Scientist: The target is the exodeoxyribonuclease VII small subunit from Allobaculum: MVQKTTAIPAPLDAQGQPMSFQKAMKRLEEIVNQLNDPNLDLETALVLYKEGLQISQFCSQQLDQFQMEMNQLSAQANRGDVHEA

The starting nanobody, numbered sequentially along its chain, is: EVQLQASGGGLVQAGGSLRLSCAASRSISGLYFLGWYRQAPGKQRELVASIQTGGPPNYPDSVKGRFAISRDNAENTVYLQMNSLKPEDTAVYYCNTADPSFREFWGQGTQVTVSS

Predicted structure:
Amino acid sequence: MVQKTTAIPAPLDAQGQPMSFQKAMKRLEEIVNQLNDPNLDLETALVLYKEGLQISQFCSQQLDQFQMEMNQLSAQANRGDVHEA
Amino acid sequence: EVQLQASGGGLVQAGGSLRLSCAASRSISGLYFLGWYRQAPGKQRELVASIQTGGPPNYPDSVKGRFAISRDNAENTVYLQMNSLKPEDTAVYYCNTADPSFREFWGQGTQVTVSS
């Protein structure tokens, strides 16, 4: 069976564990705040930028999954309604 | 591939100090996570220090104030300074790193023994 590459794995948190969506969002916020610091050295900025891109892709994937679930719930809630054109 | 070599362990009396070193075979400047763990016999491996890029060092309460993690990118080396050592700090100590592709690399352990 051919494996599909469909999911972005979770990044590691400060304790070496896969990040939850909430921890990933908080880490992304911290990275963005640091990238706005005019005193940040270039070497650190490049590592933070690479990490931030990976976290951003992970968070985007999670939001897409949440949106699909919300669409399914909305469709279930509308099951008793009749829409006539 | 990153190979890690931990060293600096040994026998020390309670209240003493040790500094552990973790030499990497390649550059550590591009890694986003650096960590030190320990494992006592019959216990689960536990984190004792970590650094994420741009963040402050992180420590569990059991070692906070006594242990300090640091790095030297020019020497490709991660350090763990251990002060005010206690018999319960006796364990094998391991270092690890992770890259932005979330690959983890582990070193062999170094034994730390703290006598009372």

Colleague: Every structure and every effect on binding here is a computed prediction, with nothing measured.

Scientist: Briefly, what does S29A in the nanobody's CDR1 do to binding?

Colleague: Essentially nothing, the predictions say. Ser29 only grazes the target's Glu43 and Val47, and alanine rests against Glu43. The hydroxyl seems to contribute little in this setting. The starting design remains the running best.

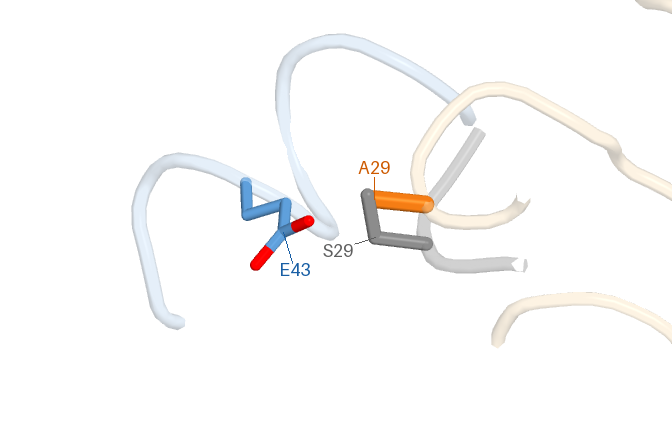
S29A beside the target's Glu43, with the old side chain in gray, the new one in orange and target residues in blue. The close-ups each come from a single predicted structure, whose polar contacts are dashed; the discussion ignores those that don't recur across predictions.

Scientist: Does the N58Y variant, changed in CDR2, lose affinity for the target?

Colleague: No, it gains predicted affinity. Asn58 lies against the target's Ala14 and hydrogen-bonds to its Gln15. Tyrosine gives up that bond but packs against both loop residues, and the nanobody's Phe102 picks up a contact with the target's Glu51. A broad ring covering the loop may be worth more than the small polar link. This design becomes the running best.

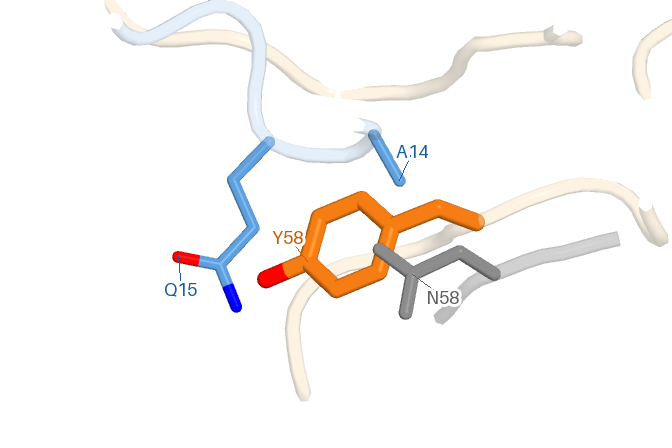
N58Y with the target's Ala14 and Gln15.

Scientist: Is E104W, in CDR3, harmful or helpful to the complex?

Colleague: Very harmful, by prediction. Glu104 sits against the target's Leu12, but with tryptophan the complex has no reliable modelled arrangement. A hydrophobic ring might seem a good partner for leucine, though perhaps this one is too big for the space. Glu104 stays.

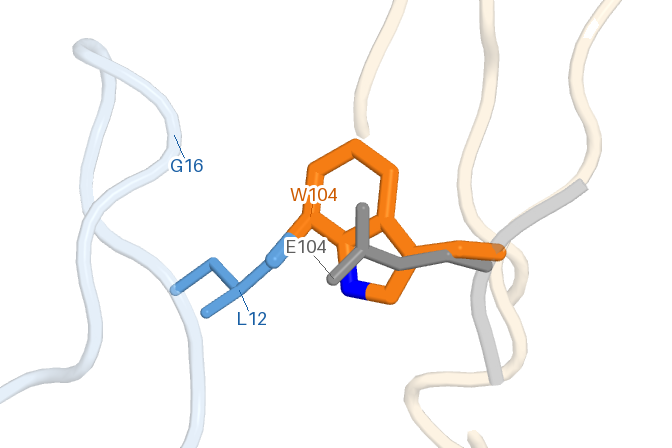
E104W with the target's Leu12 and Gly16.

Scientist: What about G54Y, in CDR2, and binding?

Colleague: It is expected to impair it severely. The backbone of Gly54 hydrogen-bonds to Gln34 on a target helix, and the tyrosine variant cannot be placed with confidence. Glycine permits a close approach and unusual backbone angles, and a large ring could interfere with either. The mutation is dropped.

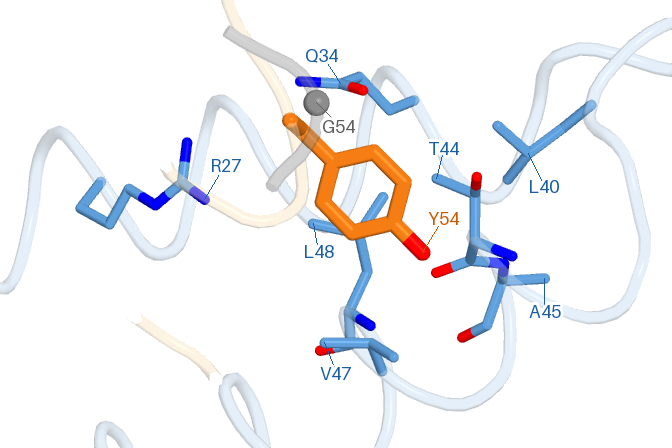
G54Y laid onto the earlier design's pose, with target residues including Arg27, Gln34, Thr44 and Leu48.

Scientist: Does a variant pairing Q52D in CDR2 with E104W lose affinity?

Colleague: Yes, predicted affinity falls sharply. Gln52 hydrogen-bonds to the backbone of the target's Leu12 and Ala14 and lies against Asp13 and Ala14, while Glu104 touches Leu12. The double mutant has no dependable pose. Aspartate is shorter than glutamine and could repel the target's Asp13, but E104W is very damaging alone, so Q52D cannot be judged from this. Neither is kept.

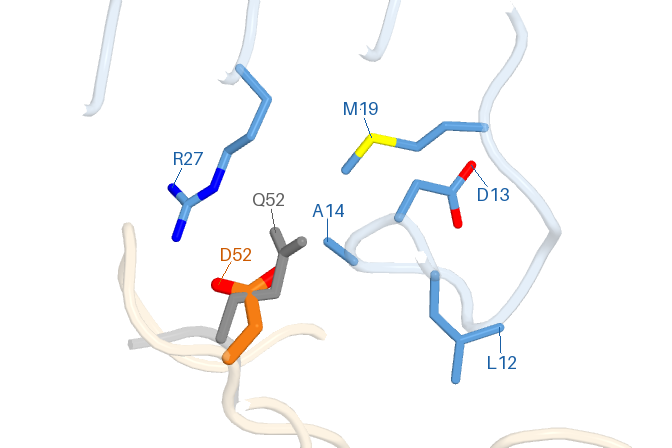
Q52D laid onto the earlier design's pose, with the target's Leu12, Asp13, Ala14, Met19 and Arg27.

Scientist: Would Q52R help or harm the complex?

Colleague: Neither; it is computed to be roughly neutral. Arginine keeps the packing against the target's Asp13 and Ala14, loses glutamine's hydrogen bonds to the loop backbone, and brings positive charge near the target's Arg27. Attraction to Asp13 might offset those costs, but the contacts don't establish that. The running best still carries only N58Y.

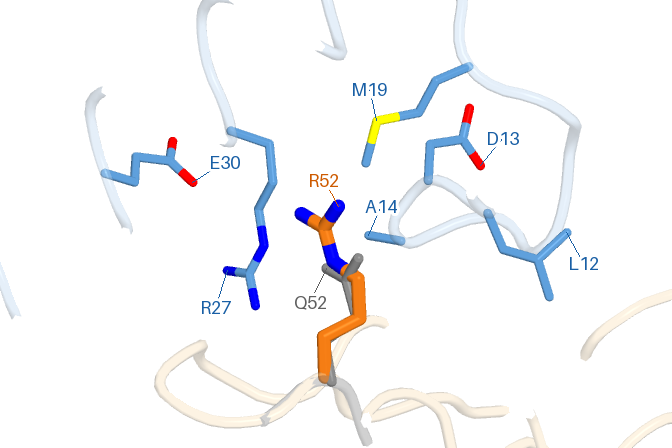
Q52R with target residues including Asp13, Ala14, Arg27 and Glu30.

Scientist: In brief, how does P100V in CDR3 affect binding?

Colleague: It improves predicted binding greatly. Pro100 touches the target's Lys50, whereas valine meets both Lys50 and Glu51 on that helix. The nanobody's Tyr32 also gains contact with the target's Pro11. Lysine and glutamate have nonpolar stems that a branched hydrocarbon can cover, and removing proline may let CDR3 settle more comfortably. P100V joins N58Y in the running best.

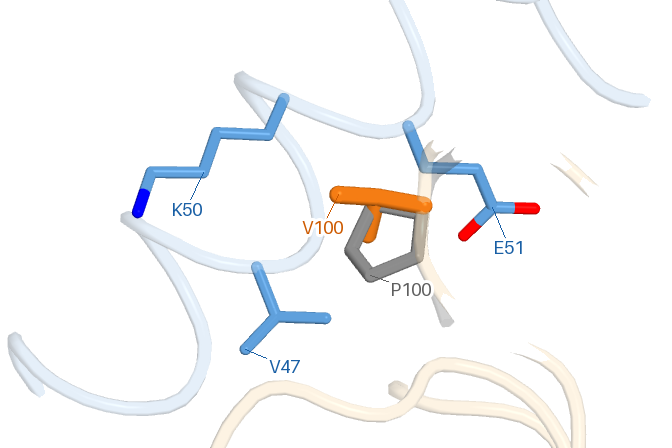
P100V with the target's Val47, Lys50 and Glu51.

Scientist: Is affinity lost when Q52H is combined with S101Q in CDR3?

Colleague: No, modelled affinity rises. Like the glutamine it replaces, His52 hydrogen-bonds to the backbone of the target's Leu12 and packs against Asp13 and Ala14, and it also reaches the target's Arg27. Residue 101 only brushes the target's Pro9 and Gln54, whether serine or glutamine, and the nanobody's Tyr32 loses its Pro11 contact. A ring bridging loop and helix is a plausible source of the gain, but the mutations arrive together, so neither can take the credit. Both enter the running best.

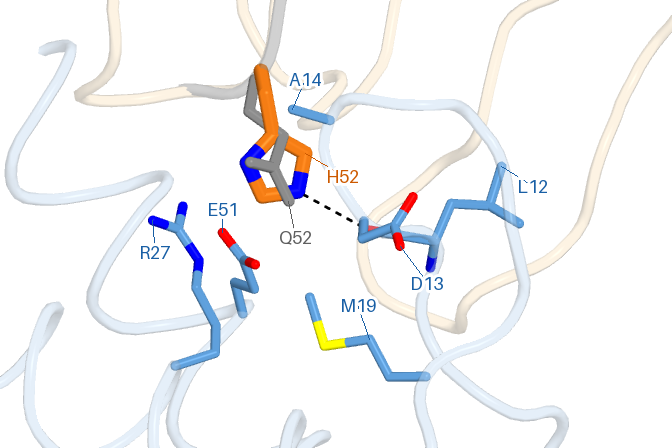
Q52H with target residues including Leu12, Asp13, Ala14 and Arg27.

Scientist: Is E104S harmful or helpful?

Colleague: Neither, as far as the predictions can tell. Serine scarcely reaches the target's Leu12, which glutamate lies against. That contact and the negative charge both look dispensable, which fits the idea that tryptophan's trouble here is bulk. The running best keeps Glu104.

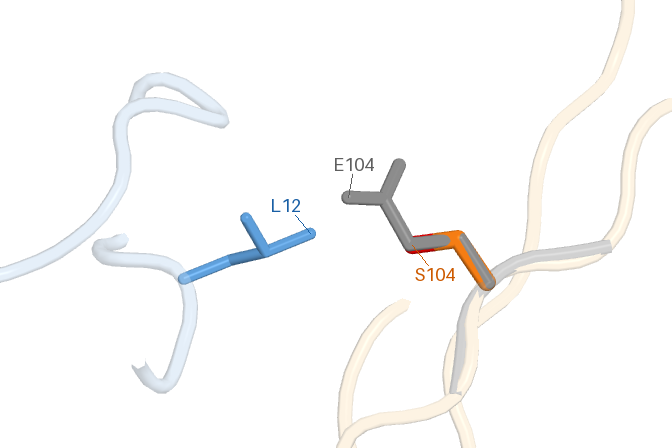
E104S with the target's Leu12.

Scientist: And the effect of L31W, in CDR1, on binding?

Colleague: It impairs it in the model. Leucine makes only glancing contact with the target's Val47, and tryptophan does the same, so the larger ring buys no new packing. The contacts leave the decline unexplained. Leu31 is retained.

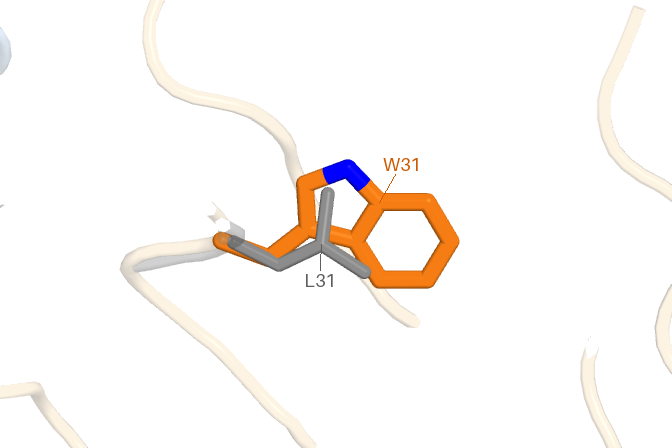
L31W, with no target residue near enough to be drawn.

Scientist: Does the S50E variant, altered in CDR2, give up affinity?

Colleague: Yes, a great deal of it, by prediction. The nanobody's Ser50 hydrogen-bonds to the backbone of the target's Ala14, and with glutamate no trustworthy pose emerges. A short hydroxyl suits a close approach to a backbone. Glutamate probably crowds the loop, and it cannot donate a hydrogen bond in its usual charged form. Ser50 stays.

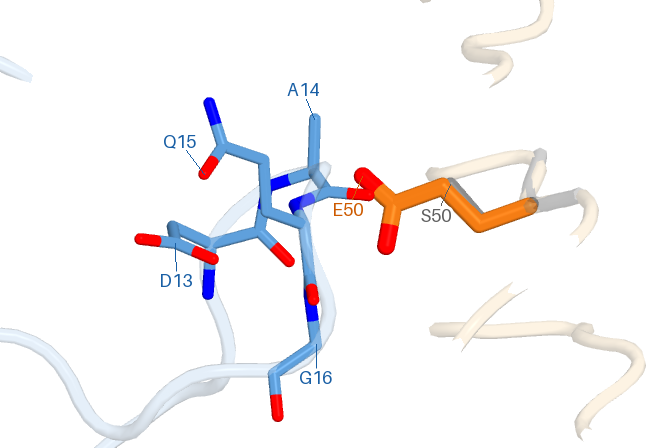
S50E laid onto the earlier design's pose, with the target's Asp13, Ala14, Gln15 and Gly16.

Scientist: Does G54R harm the complex or help it?

Colleague: It is predicted to harm it. Arginine packs against the target's Gln34, Leu40 and Thr44 and forms a salt bridge with its Asp37. However, glycine's backbone hydrogen bond to Gln34 disappears, and the nanobody's His52 loses touch with the target's Arg27. The new contacts apparently fail to repay a disturbed CDR2 fit, so glycine remains.

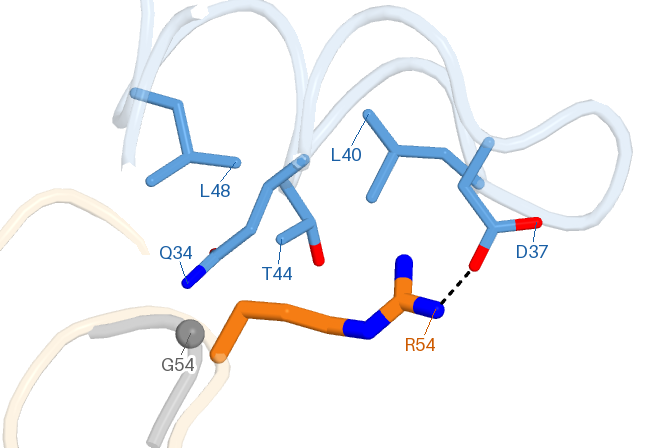
G54R with the target's Gln34, Asp37, Leu40, Thr44 and Leu48.

Scientist: Briefly, F102Y in CDR3 and binding?

Colleague: Computed binding is much weaker. Phe102 nestles between the target's loop residues Pro9, Ala10 and Pro11 and its helix residues Glu51, Gln54 and Ile55. Tyrosine holds on to just Pro11 and Gln54. The nanobody's Val100 also loses contact with Glu51, although His52 gains a hydrogen bond to it. This looks like a snug, largely nonpolar pocket with no place for an added hydroxyl. Phe102 is kept.

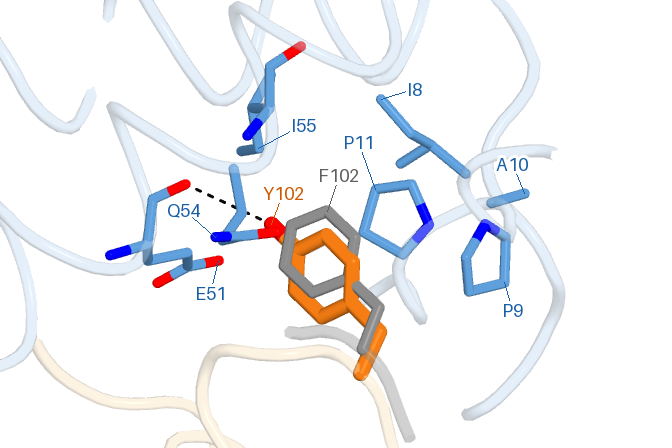
F102Y with target residues including Pro9, Ala10, Pro11, Glu51, Gln54 and Ile55.

Scientist: Does the G54Q variant lose affinity?

Colleague: Yes, the expected loss is large. The new glutamine lies against the target's Thr44 and Leu48, but the backbone hydrogen bond to the target's Gln34 is gone again. With aromatic, charged and neutral polar replacements all faring worse, the likely problem is having a sizeable side chain here at all. The running best is unchanged.

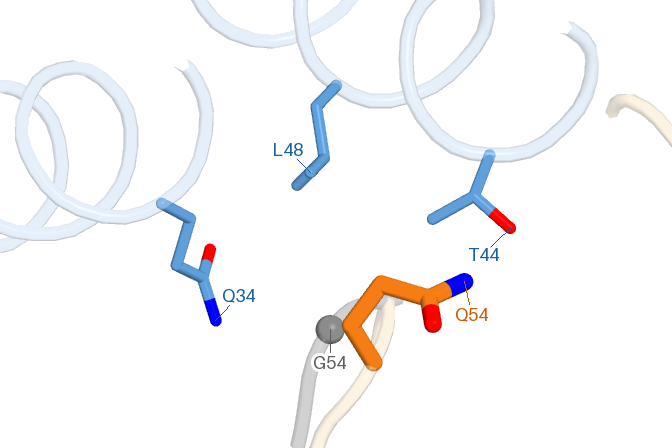
G54Q with the target's Gln34, Thr44 and Leu48.

Scientist: Is T53D, in CDR2, helpful or harmful?

Colleague: Strongly harmful in the prediction. Thr53 hydrogen-bonds through its backbone to the target's Arg27 and packs against the target's Val47 and Leu48. The aspartate variant finds no convincing position on the target. Pressing a charge against that hydrophobic patch would be costly, which may be the reason. Thr53 stays.

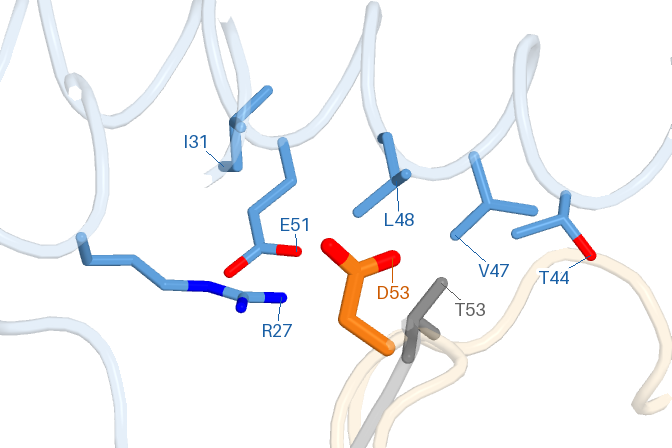
T53D laid onto the earlier design's pose, with target residues including Arg27, Val47, Leu48 and Glu51.

Scientist: What do S29T and T53L together do to binding?

Colleague: They impair predicted binding badly. In the running best, Ser29 now hydrogen-bonds to the target's Glu43, and threonine preserves that bond while adding packing. Leu53 keeps threonine's backbone bond to the target's Arg27 and its contacts with Val47 and Leu48, and also reaches Thr44. The nanobody's Tyr32 regains the target's Pro11, but Gly54 loses its bond to the target's Gln34. The larger leucine may push its neighbor out of place, though the two mutations cannot be separated here. Neither is carried forward.

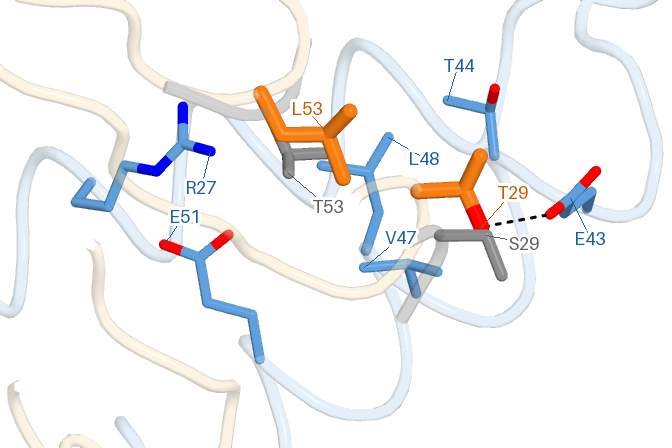
T53L and S29T with target residues including Arg27, Glu43, Thr44, Val47 and Leu48.

Scientist: Does the variant with H52I and G54L lose affinity?

Colleague: Yes, modelled affinity drops steeply. Ile52 touches only the target's Ala14, giving up histidine's hydrogen bond to the Leu12 backbone and its contacts with Asp13 and Arg27. Leu54 lies against the target's Gln34 and Leu48, without glycine's backbone bond. Elsewhere, the nanobody's Tyr32 gains the target's Pro11, while Thr53 loses Val47. Either mutation could be responsible, though the result agrees with the other replacements of Gly54. Both are set aside.

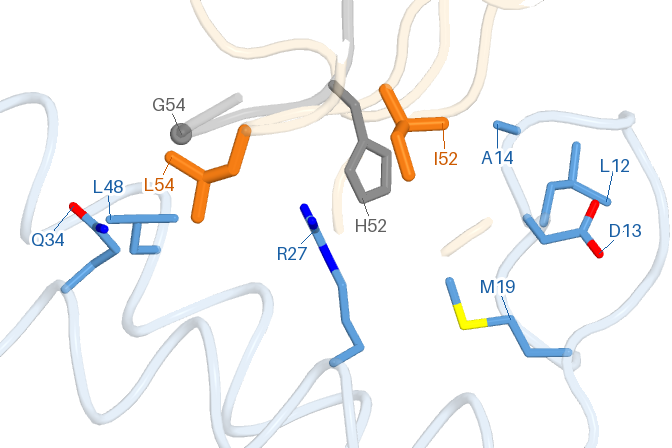
H52I and G54L with target residues including Leu12, Asp13, Ala14, Arg27, Gln34 and Leu48.

Scientist: Which design is best overall?

Colleague: The one carrying Q52H, N58Y, P100V and S101Q. It is predicted to bind far better than the start, and its interface is modelled with confidence. Its sequence is: EVQLQASGGGLVQAGGSLRLSCAASRSISGLYFLGWYRQAPGKQRELVASIHTGGPPYYPDSVKGRFAISRDNAENTVYLQMNSLKPEDTAVYYCNTADVQFREFWGQGTQVTVSS

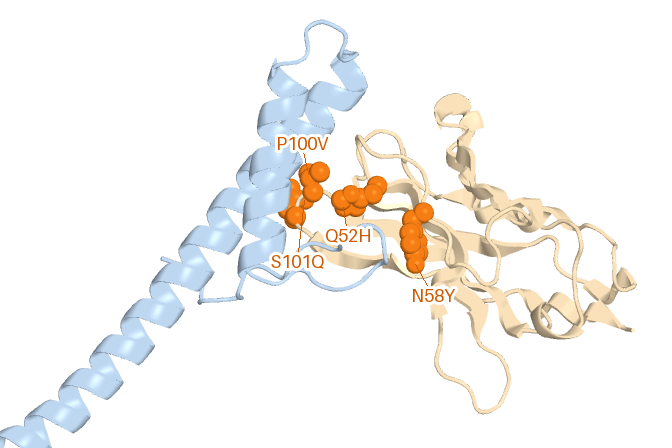
The whole final complex, with the target in pale blue, the nanobody in pale orange and the side chains that differ from the start as orange spheres.

Scientist: So what does this target want from a binder?

Colleague: The predictions favor a binder that grips the loop from Pro9 to Gly16 together with the neighboring helices. Along that loop, the nanobody's Tyr32, Ser50 and His52 hydrogen-bond to the backbone, while Tyr58 covers Ala14 and Gln15. Position 50 appears to need a short polar side chain, and 58 benefits from an aromatic ring. At 52, glutamine and arginine perform alike, and histidine is favored at least in combination with Gln101.

On the helices, the predictions favor a compact, uncharged threonine at binder position 53 against the target's Val47 and Leu48, and glycine at 54 with its backbone bond to Gln34. In CDR3 they favor valine at 100, over the target's Lys50 and Glu51, and phenylalanine at 102, wedged between loop and helix. Binder positions 29 and 104 tolerate the small replacements alanine and serine, respectively.

The changes to avoid are acidic residues at binder positions 50 and 53, sizeable side chains at 54, a hydroxyl on the ring at 102, and tryptophan at 31 or 104. In these models, extra side-chain contacts in CDR2 tend not to pay when they cost the backbone hydrogen bond to the target's Gln34.